# Substitutions in a minibinder against a Bacteroidota arsenate reductase family protein

The target was an arsenate reductase family protein from Bacteroidota.

Target sequence: MKKVFYLSTCSTCIRIIKEVSFPSDIDWIDVKSNPIGEEDLTKLYLKTGSYEAVFSKRALKFSAIKDSLTDDKSYRAWLLKEYTFLKRPIIVYDDFISVGSDKKAVEALKIKFGSA

Starting binder sequence: QQQEEEEEEEERNEDIEQEIYEIMAEIFYETYGTTENDPEAYNIMDGIAQRFLRRLRRLFRLRRLLQ

Structure prediction before any mutation:
């Protein structure tokens, strides 16, 4: 798996992507136009051990559904229904995975791939 | 065509509000040294962000009426 999951309307996500020198064989997935499917989401789960690990509680719509998030299956169900719940960016490159936009995640991306 | 233009404008407004909410959340958690995993912090952040968005929506409605 060699994919970047990003959101084209998220300025923080776009800034991070421009700061890293990604390899040319990576597949770019805008989750607004191409929401994550079951196969790719299962692969993210296998790499992280948790659907909650890839779920964004900073999404505007989280407030309305947070009480329905009672187990890992409920996180999975909402990740498939609403693209704004997927953390971004998510980078998968063979055995490497990076999730989210915090400073440690960005530093790991720059160590792995290089600064742009 | 008018219905398509209204739907496109509404989608852009939702995108802007989602982005503003995420920026406000980022600023809040960084400022107070916390995260959304603290339920009290989440509730305060969400309350502030929702109040800001409601005021912003009123401002946009006012601008449309004056134009």
């Amino acid at each position: 798996m060699k994919k970047v999951f990003y959101l084209s309307t998220c300025s923080t996500c776009i800034r991070i992507i421009k700061e890293v020198s990604f390899p040319s064989d990576i597949d770019w997935i805008d989750v607004k136009s191409n929401p994550i499917g079951e196969e790719d989401l299962t692969k993210l789960y296998l790499k992280t051990g948790s659907y909650e690990a890839v779920f964004s509680k900073r999404a505007l719509k989280f407030s309305a559904i947070k009480d329905s998030l009672t187990d890992d299956k409920s996180y999975r169900a909402w990740l498939l229904k609403e693209y704004t719940f997927l953390k971004r960016p998510i980078i998968v490159y063979d055995d490497f995975i990076s999730v989210g936009s915090d400073k440690k995640a960005v530093e790991a991306l720059k160590i792995k791939f290089g600064s742009a | 065509q008018q219905q398509e233009e209204e739907e496109e404008e509404e989608e852009r407004n939702e995108d802007i509000e989602q982005e503003i909410y995420e920026i406000m959340a980022e600023i809040f958690y960084e400022t107070y040294g916390t995260t959304e995993n603290d339920p009290e912090a989440y509730n305060i952040m969400d309350g502030i962000a929702q109040r800001f968005l409601r005021r912003l929506r009123r401002l946009f409605r006012l601008r449309r009426l004056l134009q």

All structures and binding effects here were computed, not measured, and they may be mistaken.

## Step 1: Glu36Tyr

Glu36Tyr made the design a far poorer predicted binder. From the loop between the binder's helices, Glu36 had rested against the target's Lys57 and Arg58 and formed a salt bridge with the arginine. Tyrosine kept only the Lys57 contact, and the binder's Tyr29 also lost touch with Arg58. Removing the negative charge probably loosened the binder's hold around that arginine. The starting design remained the reference.

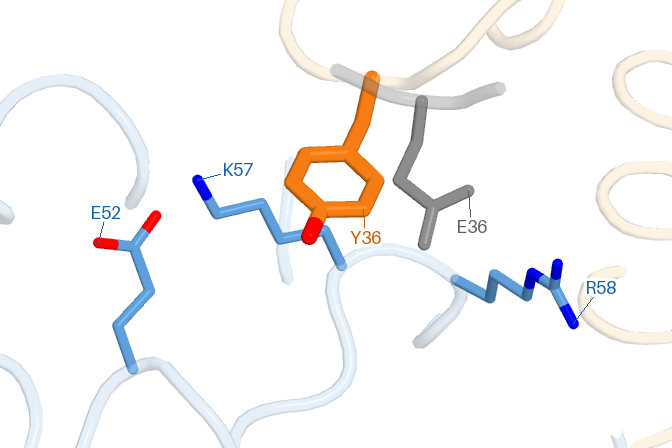
Glu36Tyr near the target's Glu52, Lys57 and Arg58, with the old side chain in gray, the new one in orange and target residues in blue. Each close-up shows one of several predicted models, with close polar atoms joined by dashes; the text follows the consensus of the predictions, so the two can differ.

## Step 2: Asp15Glu

Predicted affinity was about the same with Asp15Glu, in the first helix. The longer acid preserved the salt bridge to the target's Lys32 and leaned on that lysine instead of Thr9. Elsewhere, the binder's Glu26 gained a salt bridge to the target's Arg15. Either acid seemed able to serve the flexible lysine, and Asp15 stayed.

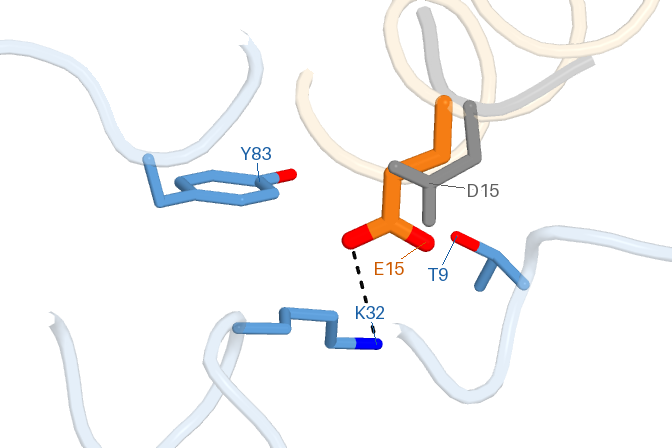
Asp15Glu beside the target's Thr9, Lys32 and Tyr83.

## Step 3: Glu19Asp

Glu19Asp outperformed the reference in silico. Glutamate, on the first helix, had hydrogen-bonded to the backbone and side chain of the target's Ser11. Aspartate kept both interactions and also nestled against Cys10 and Ser11, although the binder's Gln18 lost contact with the target's Ala59. The shorter side chain plausibly gave a closer fit with less flexibility to surrender. This design became the reference.

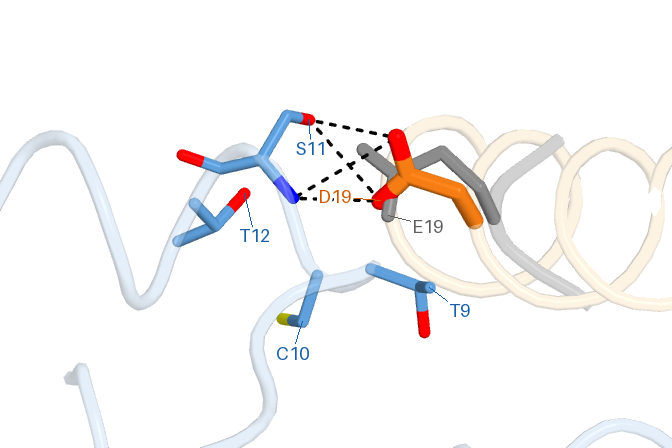
Glu19Asp with the target's Thr9, Cys10, Ser11 and Thr12.

## Step 4: Glu14Gln

Glu14Gln left predicted binding essentially unchanged. Neither side chain made a lasting contact with the target from this spot on the first helix, so the lost charge apparently mattered little. The substitution was not kept.

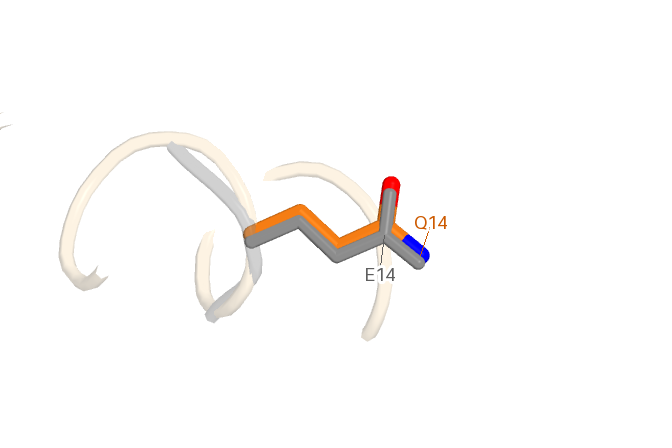
Glu14Gln, with no target residue close enough to be drawn.

## Step 5: Leu53Ala

With Leu53Ala, predicted binding was weaker. Leu53 had reached from the second helix to the target's Leu60, whereas alanine made no persistent contact. A lone methyl group was presumably too small to cover that hydrophobic side chain, and the leucine was retained.

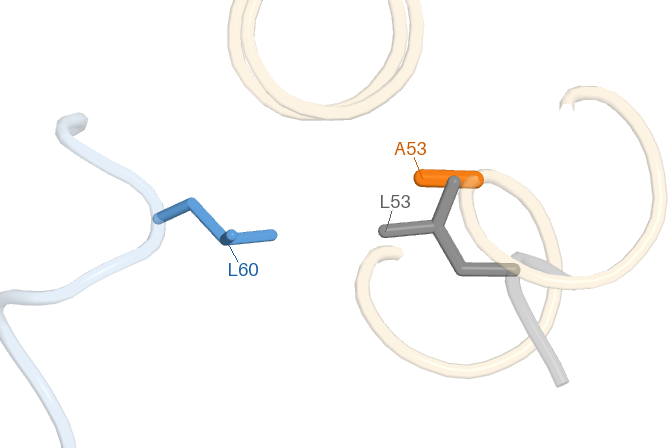
Leu53Ala opposite the target's Leu60.

## Step 6: Gln18Leu

Gln18Leu performed on a par with the reference in silico. Both residues lay against the target's Leu60 from the first helix, and the binder's Glu22 picked up a contact with the target's Ala59. Leucine might seem the natural partner for another leucine, but glutamine's methylene groups may already have done that job. Gln18 stayed.

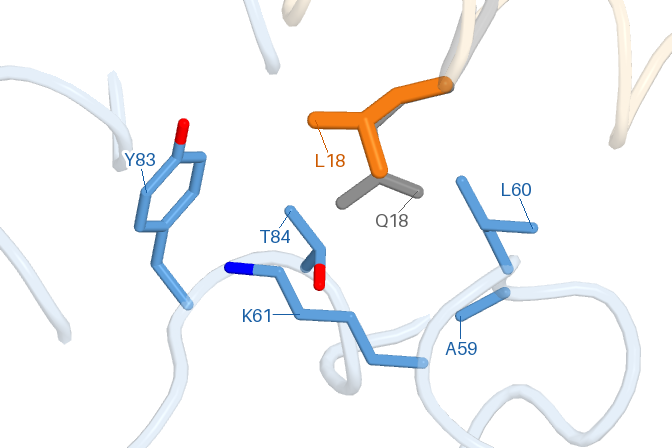
Gln18Leu among the target's Ala59, Leu60, Lys61, Tyr83 and Thr84.

## Step 7: Tyr42Glu

Predicted affinity hardly moved with Tyr42Glu, in the second helix. Tyrosine had lain against the target's Phe62 and Lys66. Glutamate still touched Phe62, hydrogen-bonded to Ser63 and made a salt bridge with Lys66. The binder's Asn37 and Asn43 gained hydrogen bonds to Lys57 and Lys66, respectively, and its Asp46 settled against Ser63, while its Glu26 lost a hydrogen bond to the target's Thr12.

The new polar interactions may simply have offset the lost ring and the cost of shedding water. The reference was unchanged.

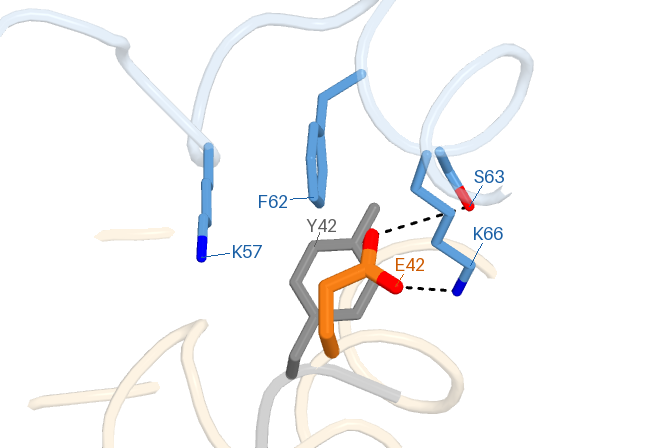
Tyr42Glu facing the target's Lys57, Phe62, Ser63 and Lys66.

## Step 8: Glu17Leu

Glu17Leu gave a better predicted binder. Glutamate had only grazed the target's Leu60 from the first helix, leucine made no consistent target contact, and the binder's Glu26 lost its hydrogen bond to the target's Thr12. The contacts therefore did not explain the gain. Leucine might have steadied this very acidic helix by easing charge repulsion, though removing the charge at position 14 had brought no such benefit. The design carrying Asp19 and Leu17 became the reference.

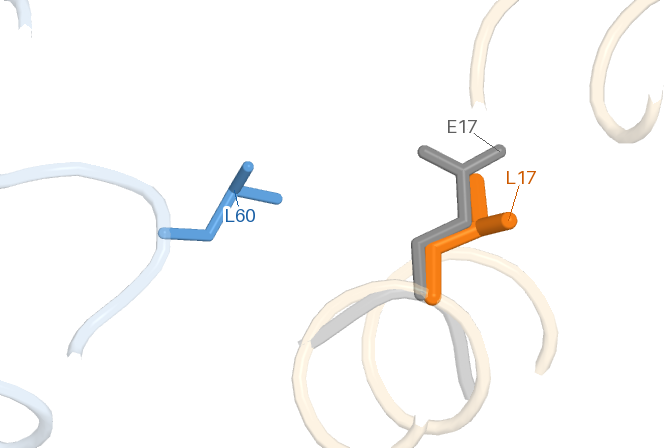
Glu17Leu near the target's Leu60.

## Step 9: Gln18Asn

Gln18Asn was expected neither to help nor to hurt. The shorter amide still met the target's Leu60, as glutamine and leucine had, suggesting that the position tolerated medium-sized side chains whether polar or not. Glutamine was retained.

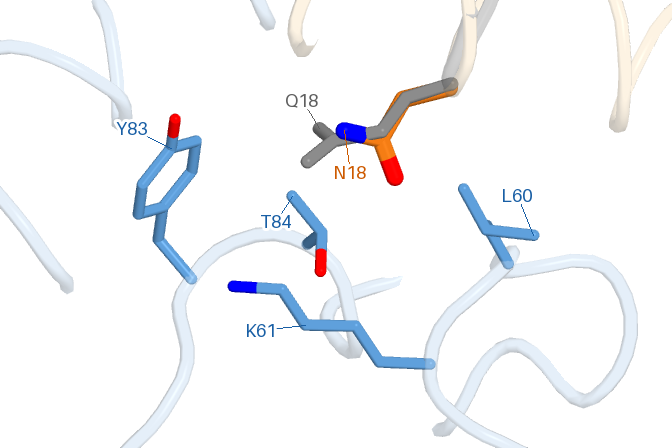
Gln18Asn with the target's Leu60, Lys61, Tyr83 and Thr84.

## Step 10: Asp46Pro

Asp46Pro underperformed the reference by a wide margin in silico. Aspartate had hydrogen-bonded to the target's Ser63; with proline, the binder could not be placed reliably on the target, so no new contacts could be read. Proline lacks the backbone amide hydrogen that a helix needs, and it probably distorted the second helix. That effect could not be separated from the loss of the Ser63 bond. Asp46 stayed.

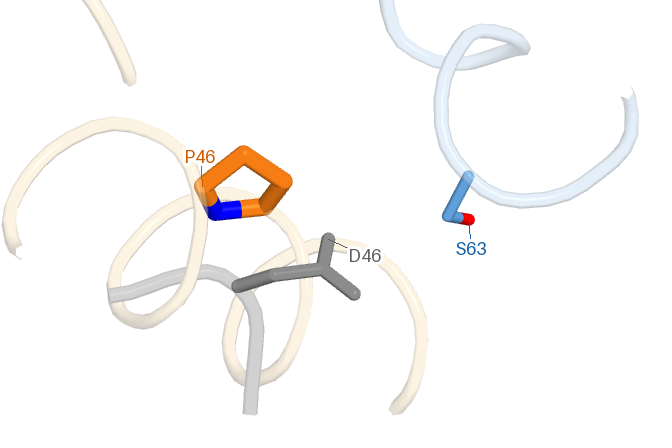
Asp46Pro beside the target's Ser63.

## Step 11: Tyr21Ile

Predicted affinity was much lower with Tyr21Ile. From the first helix, the tyrosine had spanned the target's Arg58, Ala59 and Leu60, but isoleucine reached only Leu60. The binder's Tyr29 lost its Arg58 contact, and its Tyr42 lost a hydrogen bond to the Ser63 backbone.

The binder's Gln18 gained contact with Ala59 and hydrogen bonds to the backbones of Arg58 and Leu60, evidently without making up the loss. This stretch seemed to need a long, flat ring more than hydrophobicity alone, and Tyr21 was kept.

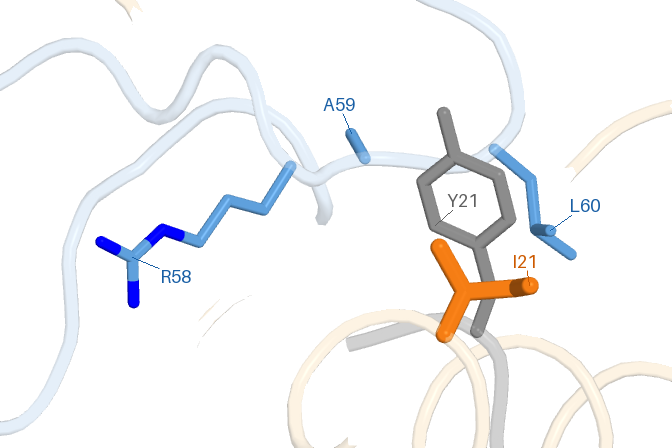
Tyr21Ile against the target's Arg58, Ala59 and Leu60.

## Step 12: Gln50Glu

Gln50Glu made no appreciable difference to predicted binding. Glutamine, on the second helix, had brushed the target's Leu60 and Ser63, and glutamate brushed only Leu60. The added charge found no partner at this peripheral position and was not carried forward.

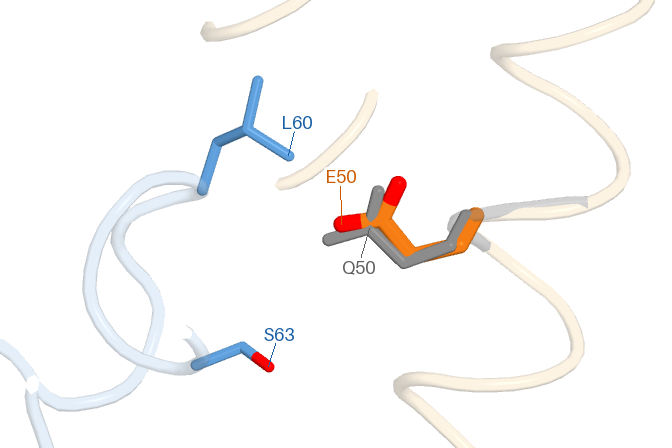
Gln50Glu near the target's Leu60 and Ser63.

## Step 13: Leu53Ile

Leu53Ile yielded an equally good predicted binder. Isoleucine preserved the contact with the target's Leu60. The binder's Glu22 gained contacts with Arg58 and Ala59, and its Glu26 bonded to Thr12 again, while its Tyr42 lost the Ser63 backbone bond. Taken with the alanine result, this suggested that hydrophobic bulk mattered more than exact branching. Leu53 remained.

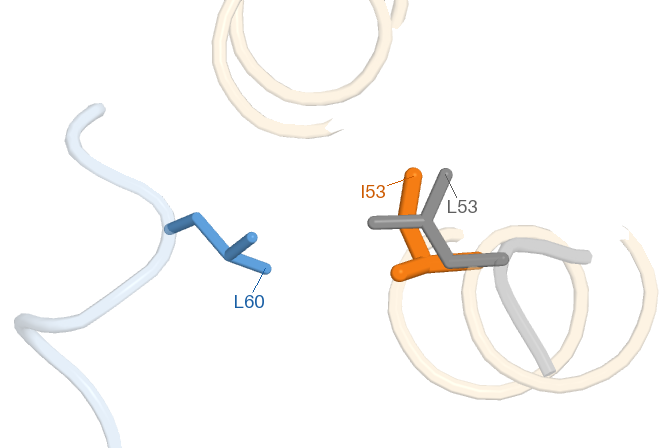
Leu53Ile opposite the target's Leu60.

## Step 14: Tyr42Phe

With Tyr42Phe, predicted affinity held roughly level. Removing the hydroxyl cost the hydrogen bond to the target's Ser63 backbone, but the ring sat against Phe62, Ser63 and Lys66, and the binder's Glu22 gained contact with the target's Ala59. The hydroxyl thus appeared dispensable, although the reference kept tyrosine.

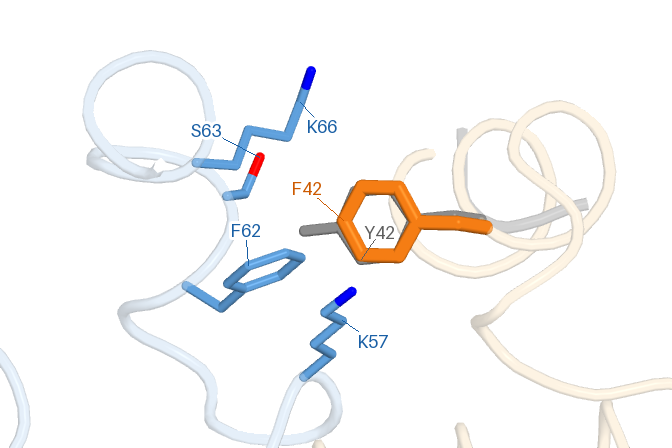
Tyr42Phe facing the target's Lys57, Phe62, Ser63 and Lys66.

## Step 15: Ile23Lys

Ile23Lys roughly matched the reference in silico. Isoleucine, on the first helix, had only skimmed the target's Ser11, and lysine skimmed Ser11 and Thr12. The binder's Glu22 gained the Ala59 contact and its Glu26 the Thr12 hydrogen bond. The position was probably exposed enough to leave a charge in water. The substitution was not adopted.

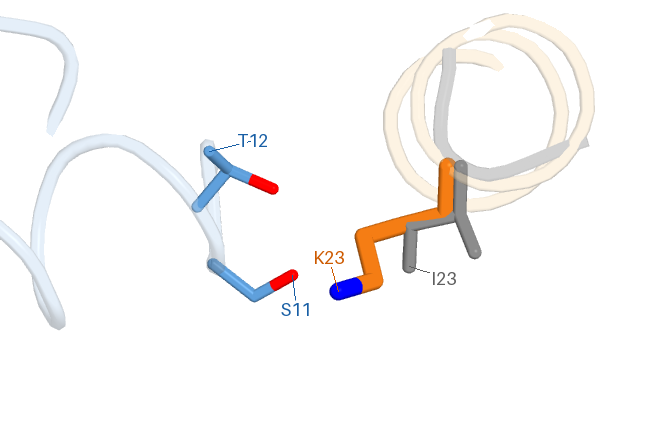
Ile23Lys beside the target's Ser11 and Thr12.

## Step 16: Ile23Val

Predicted binding was about as strong with Ile23Val as with the reference. Valine made glancing contact with the target's Ser11 and Thr12, and the binder's Glu22 and Glu26 gained the same contacts as in the lysine variant. Side-chain identity seemed to count for little at this edge, and Ile23 stayed.

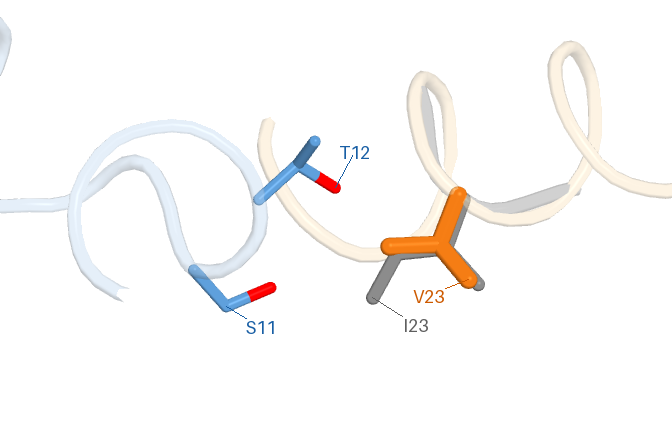
Ile23Val beside the target's Ser11 and Thr12.

## The final design and what the target wants

The best design carried Glu17Leu/Glu19Asp. It was a better predicted binder than the starting design, and its interface was modelled with confidence.

Final binder sequence: QQQEEEEEEEERNEDILQDIYEIMAEIFYETYGTTENDPEAYNIMDGIAQRFLRRLRRLFRLRRLLQ

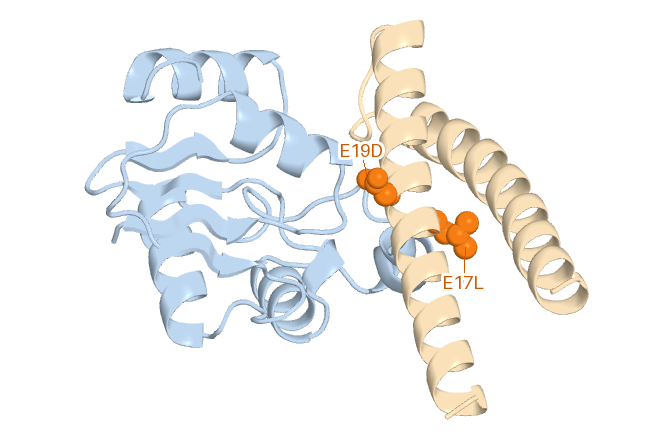
The whole final complex, with the target in pale blue, the binder in pale orange and the side chains that differ from the start as orange spheres.

The predictions favored a binder that enclosed the target's Lys57 to Leu60 stretch. That meant a large aromatic at binder position 21, an acid at 36 to pair with Arg58, and a leucine-sized hydrophobe at 53 to cover Leu60. The binder's Ala25 and Tyr29 also lay against Arg58. At the target's Cys10 and Ser11, the short aspartate was preferred to glutamate at position 19. Leucine was favored over glutamate at 17, for reasons the contacts did not reveal.

Binder acids met the target's other positive charges: Glu11 and Asp15 paired with Lys32, Glu22 with Arg88, and Glu30 with Lys103. Of these only position 15 was varied, and it accepted either acid. Position 42 took an aromatic or glutamate against Phe62 and Lys66, while 14, 18, 23 and 50 were indifferent to the substitutions tried.

The predictions argued against trading the acid at 36 for tyrosine, replacing the ring at 21 with a smaller branched side chain, trimming 53 to alanine, or putting proline into the second helix where Asp46 met the target's Ser63.